# Reading a minibinder interface on an RCK C-terminal domain-containing protein

The starting design is a 72-residue minibinder that lays four strands against an RCK C-terminal domain-containing protein from unclassified Synechococcaceae.

Target sequence, possibly a single domain: MKDIAPVTMQVWIQPHSLYAGKRLSDIPLPEGCYLLGLVRDHRLLEDNSDLEIEINDYILAVALDPTHTAHLDSVLKRIEKHIEMTGAE

Starting binder: DELPLEIEVDVLEFDDGFYVLIVIVDVDDDYSDEEIKEVIKEIRKIGKKKKYKKLRIVKIKNYYFFIFEIRQ

This is the structural model for those sequences.
């Protein structure tokens, strides 16, 4: 496929997510990737002015270049256990 | 649809009949501000006719993302 089209995604904030309790602005988005919004309790939240992320939120995001989709997905799915010592899921 | 617009539609499926519809419109640099306003107006009108809830509009580079809340 020769065309480049944005890839949207929804990413569930798991109980051990690195971002639970953090702000949307704390997410280290890859280049060319952006947030579209946040879904909480089956509602699309209107204001992204640095909302605090909660467990079971869904982050809505887009990779404008599809080759960055996996990186974006990986960033949003980071889990905080002893990640600094072993690795992440 | 007077112009050859690049439009994509993504549907994000959630639990319990809740969906988010994302309409992606590539508005090339050739579009005037008035043409863009007309596109927004038409998409908002379609959302009202289909009784979609909440419309969030996000502009990133040359793309407009129209995000609707749909509940079954």
């Amino acid at each position: 496929m020769k065309d480049i089209a944005p890839v949207t995604m929804q990413v569930w904030i798991q109980p051990h997510s690195l971002y639970a309790g953090k702000r949307l602005s704390d997410i280290p988005l890859p280049e060319g990737c952006y947030l579209l919004g946040l879904v909480r309790d089956h509602r699309l939240l209107e204001d992204n002015s640095d909302l605090e992320i909660e467990i079971n939120d869904y982050i809505l995001a887009v990779a404008l270049d599809p080759t960055h989709t996996a990186h974006l997905d990986s960033v949003l799915k980071r889990i905080e256990k002893h990640i600094e010592m072993t690795g992440a899921e | 649809d007077e112009l050859p617009l690049e439009i994509e539609v993504d549907v994000l499926e959630f639990d319990d009949g809740f969906y988010v519809l994302i309409v992606i419109v590539d508005v090339d640099d050739d579009y005037s501000d008035e043409e863009i306003k007309e596109v927004i107006k038409e998409i908002r009108k379609i959302g009202k006719k289909k009784k979609y809830k909440k419309l969030r509009i996000v502009k990133i580079k040359n793309y407009y993302f129209f995000i609707f809340e749909i509940r079954q």

The binder's first strand runs beside target Thr8 and Gln10. Binder Phe14 and Phe18 cover target Val39, binder Phe65 and Ile67 rest on target Leu36, and binder Lys54, Glu69 and Arg71 hydrogen-bond to the target backbone at His42 or Leu44.

All structures and outcomes here are computer predictions, not measurements. Each candidate is compared with the reference, the best design so far, and its replacements carry forward only if it ranks better. Replacements always name binder residues.

## The aromatic contacts and their polar neighbors

What does Phe14Leu + Phe18Leu do to the starting design?

The pair is predicted to be tolerated, ranking about level with the reference. Binder Leu14 keeps the ring's contacts with target Gln10, Val39 and Tyr58, while binder Leu18 holds target His42 but loses Val39. Smaller hydrophobic side chains seem adequate here.

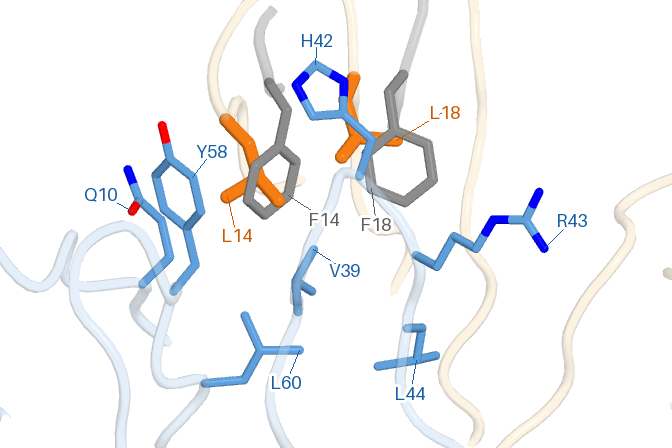
Phe14Leu + Phe18Leu near target Gln10, Val39, His42 and Tyr58, with old side chains gray, new ones orange and target residues blue. Throughout, dashed lines are the polar contacts of just the one model drawn; the text goes by what most predictions agree on, which may be fewer bonds.

How does Tyr63Arg + Glu69Lys fare?

It ranks worse. Binder Arg63 stays on target Pro6 and bonds to the Ile4 backbone, but leaves Leu64. Binder Lys69 trades the backbone bond at target Leu44 for one at His42, which binder Arg71 loses. Either reduced nonpolar cover or rearranged bonding could be responsible.

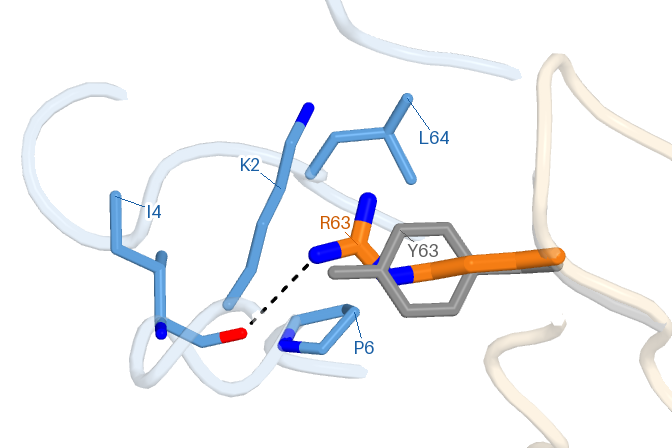
Tyr63Arg beside target Ile4, Pro6 and Leu64.

What follows from Asp10Asn + Lys51Gly?

The replacements are predicted to be harmless, with no gain. Binder Asn10 keeps the hydrogen bond to target Thr8, suggesting that it needs no charge. Binder position 51 has no lasting target contact either way.

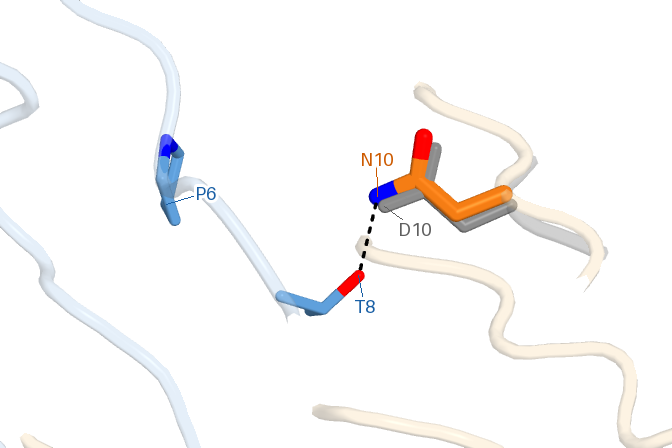
Asp10Asn beside target Pro6 and Thr8.

Where does Phe14Tyr + Asp16Asn + Lys61Met + Glu69Trp rank?

This candidate ranks worse, despite new hydrogen bonds from binder Tyr14 and Asn16 to target Gln10 and His42. Binder Met61 only grazes target Leu64. The bulky binder Trp69 bonds to the target backbone at His42 instead of Leu44 and covers Val39, apparently displacing binder Arg71 and Phe18 from their contacts.

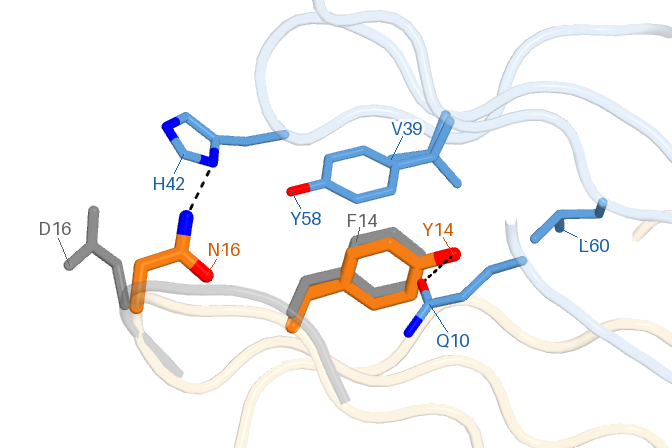
Phe14Tyr + Asp16Asn with target Gln10, Val39, His42 and Tyr58.

What is the effect of Ile22Val + Asn62Lys + Ile67Leu + Arg71Tyr?

The ranking is essentially unchanged. The shorter binder Val22 nearly lets go of target Thr8, and binder Leu67 keeps target Leu44 but not Leu36. Binder Tyr71 preserves the bond to the target His42 backbone, so arginine appears replaceable there. Binder position 62 stays off the interface.

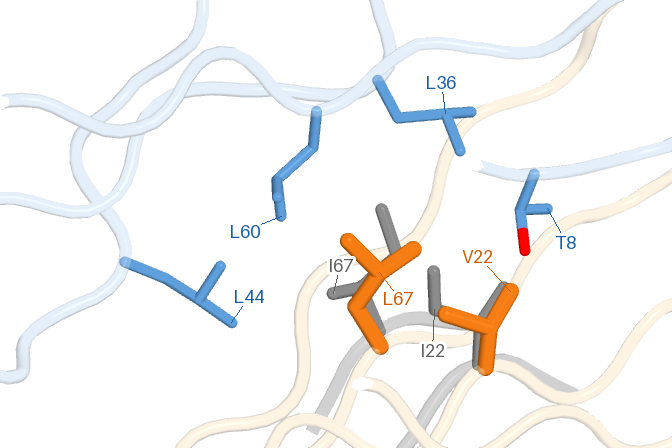
Ile67Leu + Ile22Val with target Thr8, Leu36, Leu44 and Leu60.

How does Leu12Arg + Phe14Ala compare with the reference?

It is predicted to be harmful. Binder Arg12 still lies against target Gln10, but binder Ala14 retains only target Tyr58, losing Gln10 and Val39. Since leucine is tolerated at this position, a methyl group is probably too small, though the new charge may also matter.

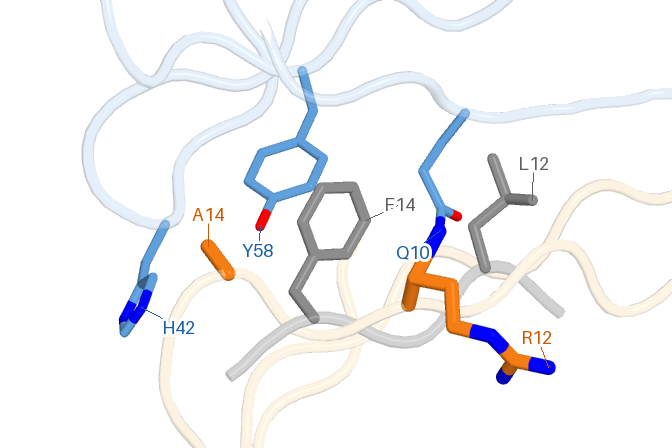
Phe14Ala + Leu12Arg near target Gln10, His42 and Tyr58, with the old binder laid onto the new pose.

## The face of the sheet

What happens with Phe18Leu + Lys54Asn + Phe65Thr + Arg71Asn?

The candidate ranks far worse. Binder Thr65 keeps target Leu36 but loses Val62. Binder Asn54 gives up the salt bridge to target Glu46 and the Leu44 backbone bond, and binder Asn71 falls short of target His42. Binder Leu18 again loses target Val39, a loss tolerated earlier, so the other shortened side chains are likelier causes.

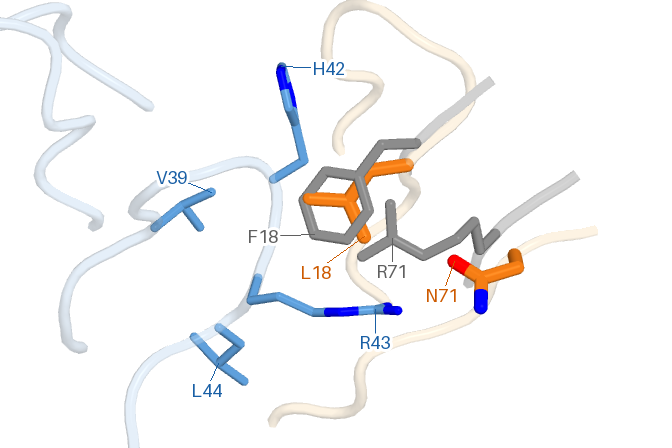
Phe18Leu + Arg71Asn with target Val39, His42, Arg43 and Leu44.

What does Phe14Tyr + Phe65Tyr bring?

The two hydroxyls are predicted to be damaging. Both rings keep their packing partners, and binder Tyr14 adds a hydrogen bond to target Gln10, so the contacts do not explain the result. One possibility is the cost of removing water from a hydroxyl in nonpolar surroundings.

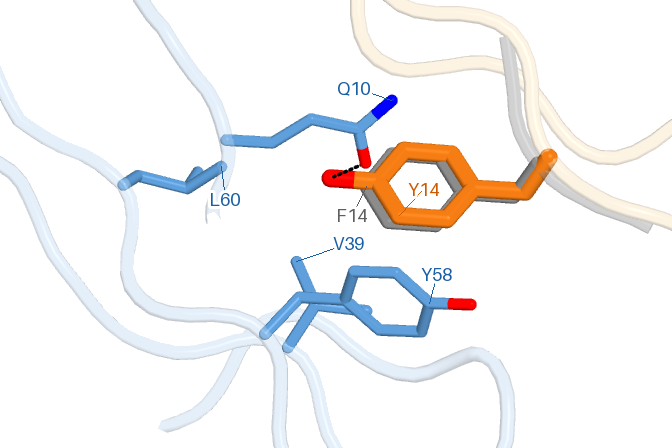
Phe14Tyr among target Gln10, Val39, Tyr58 and Leu60.

How does the interface respond to Phe18Lys + Glu69Arg?

The pair ranks worse. Binder Lys18 touches target His42 but no longer Val39, while binder Arg69 and Arg71 lose the backbone bonds to target Leu44 and His42. Added positive charge may also sit poorly near target Arg43.

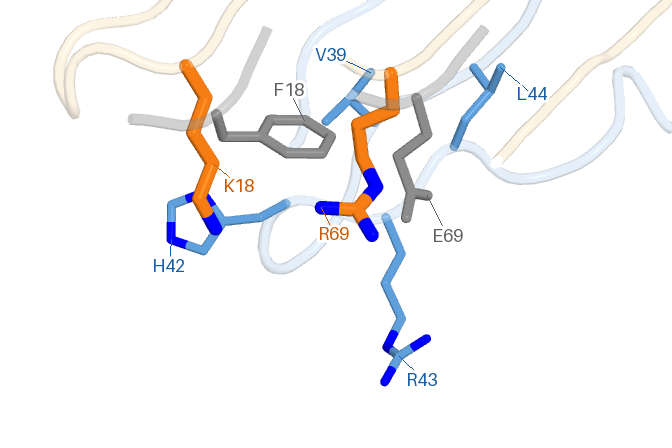
Phe18Lys + Glu69Arg beside target Val39, His42, Arg43 and Leu44.

What comes of Asp15Asn + Asp16Asn + Phe65Trp + Ile67Trp?

It is predicted to be severely damaging, and the binder cannot be placed reliably enough to read new contacts. In the reference, binder Phe65 and Ile67 share target Leu36, so two tryptophans might overcrowd that patch. The replacements near target His42 cannot be excluded.

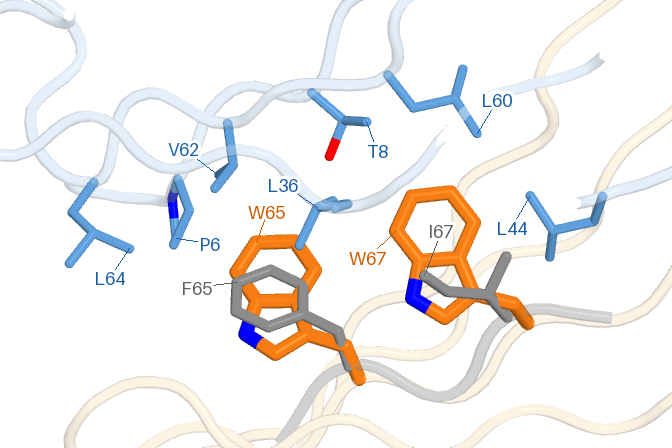
Phe65Trp + Ile67Trp with target Leu36, Leu44, Leu60 and Val62.

## The first strand and the target's His42 loop

Where does Asp10Glu + Ile22Val + Lys61Trp + Glu69Asp land?

It ranks worse. Binder Glu10 adds packing and a backbone bond at target Thr8, from which binder Val22 withdraws. Binder Trp61 swaps target Leu64 for Tyr34, and binder Asp69 retains the bond to target Leu44. These contacts offer no clear cause.

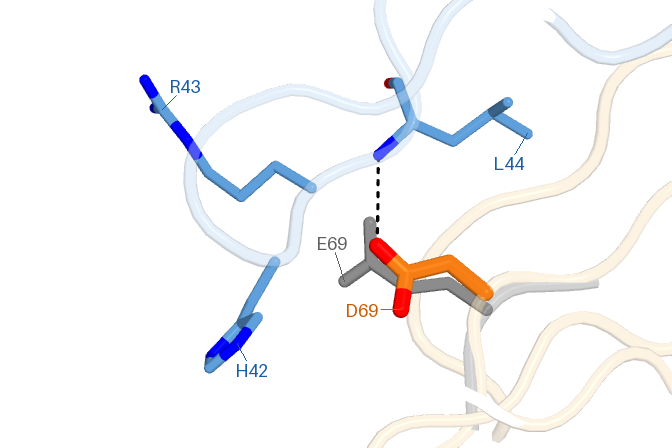
Glu69Asp beside target His42, Arg43 and Leu44.

What is predicted for Leu12Phe + Phe18Gln?

This combination is predicted to be harmful. Binder Phe12 spreads beyond target Gln10 onto Thr8 and Met9, but binder Gln18 leaves target Val39, and binder Arg71 loses its backbone bond. Leucine at binder position 18 also loses that packing without penalty, so polarity may be the greater problem.

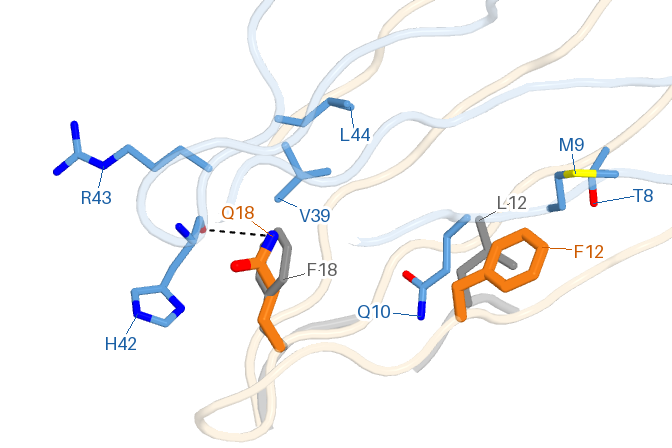
Leu12Phe + Phe18Gln with target Thr8, Met9, Gln10, Val39 and His42.

How does Phe14Met + Phe18Asp perform?

It ranks worse than the reference. Binder Met14 keeps the ring's partners, whereas binder Asp18 exchanges packing on target Val39 and His42 for a hydrogen bond to the histidine. Binder Arg71 also comes close to the like-charged target Arg43. Lost hydrophobic cover and repulsion are both plausible costs.

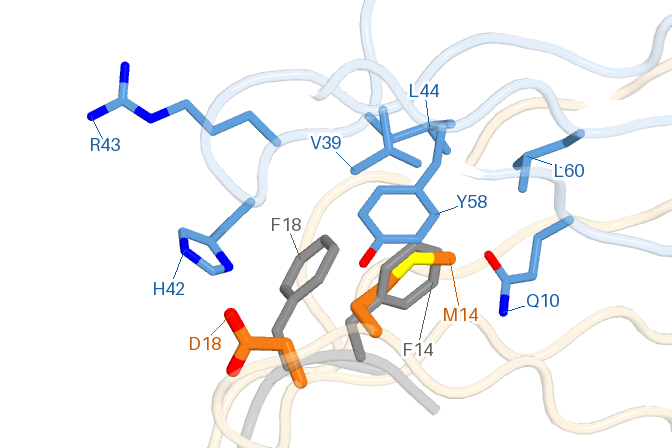
Phe14Met + Phe18Asp near target Gln10, Val39, His42 and Arg43.

What results from Leu12Phe + Asp15Met + Lys54Arg + Glu69Asn?

The set is predicted to be damaging. Binder Phe12 again broadens its packing, and binder Met15 settles on target His42. However, binder positions 54, 69 and 71 all lose their bonds to the target backbone, and the salt bridge to target Glu46 disappears. These losses probably outweigh the added packing.

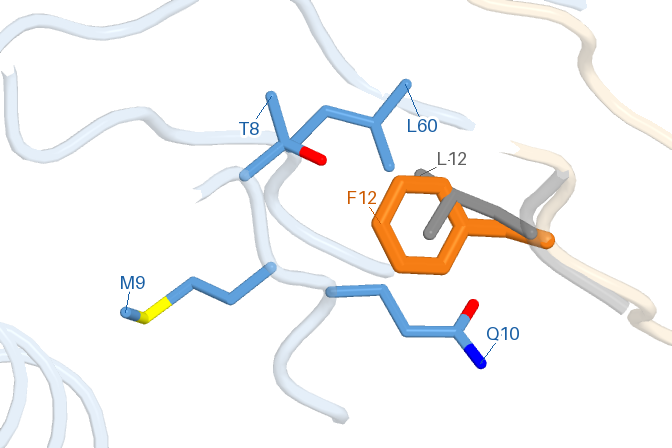
Leu12Phe against target Thr8, Met9, Gln10 and Leu60.

How does Glu13Asp + Phe14Glu + Ile22Leu + Ile60Met rank?

It ranks far worse. Binder Glu14 abandons the site around target Val39, and binder Asp13 meets target His42 in place of the backbone bond with Gln10. The first strand appears to slip, perhaps to avoid burying a charge. Binder Leu22 keeps target Thr8, and binder Met60 reaches target Leu64 as well as Tyr34.

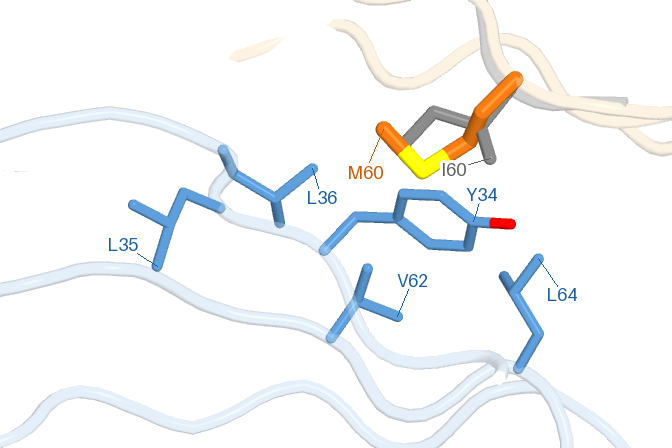
Ile60Met near target Tyr34, Leu36 and Leu64.

## Around target Leu36 and Leu44

What does Glu6Lys + Ile67Leu do?

It ranks better and becomes the reference. Binder Leu67 rests on target Leu36 and Leu44 just as isoleucine does, and binder position 6 makes no lasting contact, so the contacts leave the gain unexplained. Shape or overall charge may contribute, but Ile67Leu also appears in an earlier, level-ranking candidate, and neither replacement is tested alone.

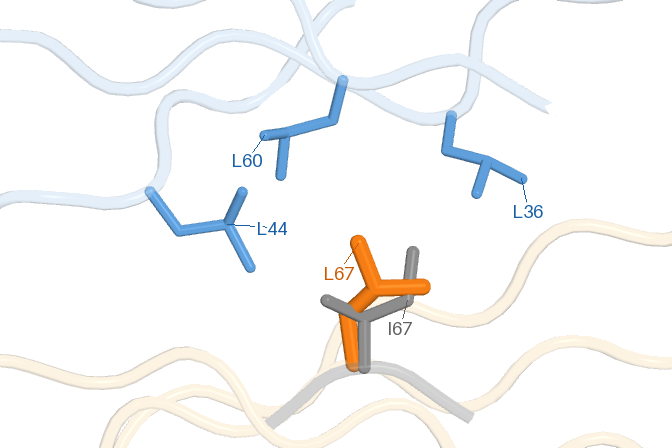
Ile67Leu against target Leu36, Leu44 and Leu60.

How does Asp1Asn + Val23Ile + Arg56Ile + Val58Lys compare with this reference?

It is predicted to be advantageous and is carried forward. Binder Ile56 gives up arginine's bond to the target Leu36 backbone and salt bridge to Asp47, and lies along target Leu44, Leu45 and Glu46. Binder Lys58 takes over that salt bridge, keeps valine's contact with target Leu36 and bonds to the Leu35 backbone. The two may divide packing and polar roles more effectively, although Asp1Asn and Val23Ile, both off the interface, could contribute.

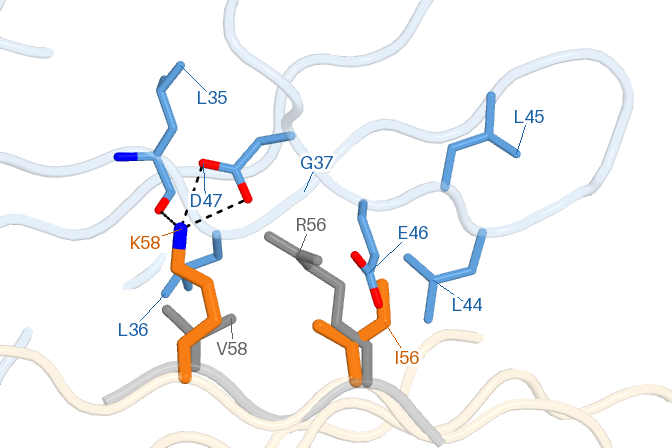
Arg56Ile + Val58Lys with target Leu35, Leu36, Leu44, Leu45, Glu46 and Asp47.

## The whole interface

The best design carries Asp1Asn + Glu6Lys + Val23Ile + Arg56Ile + Val58Lys + Ile67Leu. It ranks better than the start, and its interface is predicted with confidence.

Final binder: NELPLKIEVDVLEFDDGFYVLIIIVDVDDDYSDEEIKEVIKEIRKIGKKKKYKKLIIKKIKNYYFFLFEIRQ

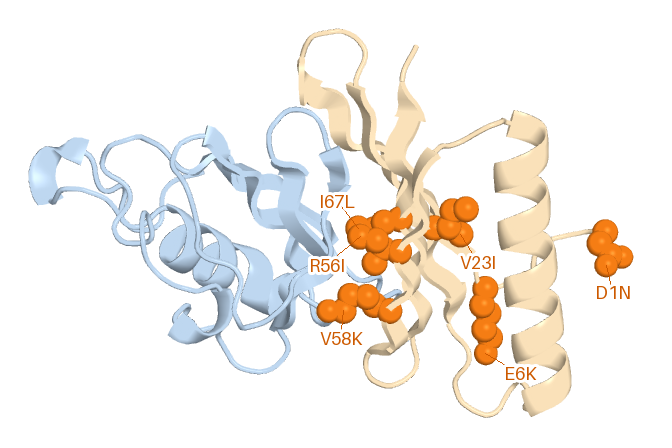
The final complex, with the target pale blue, the binder pale orange and side chains that differ from the start as orange spheres.

Because the replacements come in groups, preferences at single positions are inferences. The predictions favor a hydrophobic sheet face: phenylalanine or leucine at binder positions 14 and 18, near target Val39 and His42; phenylalanine at 65, over target Leu36 and Val62; and medium aliphatic side chains at 56 and 67, against target Leu44.

Around that face, they favor a hydrogen-bonding side chain at binder position 10 for target Thr8, a backbone bond from binder Glu13 to target Gln10, and binder Lys58 reaching target Asp47. They also favor keeping binder Glu69, with arginine or tyrosine at 71, to bond to the target backbone at Leu44 and His42.

The predictions disfavor candidates with alanine, glutamate or tyrosine at binder position 14, polar side chains at 18, threonine at 65, paired tryptophans at 65 and 67, or broken backbone bonds at 69 and 71, even when new contacts appear elsewhere.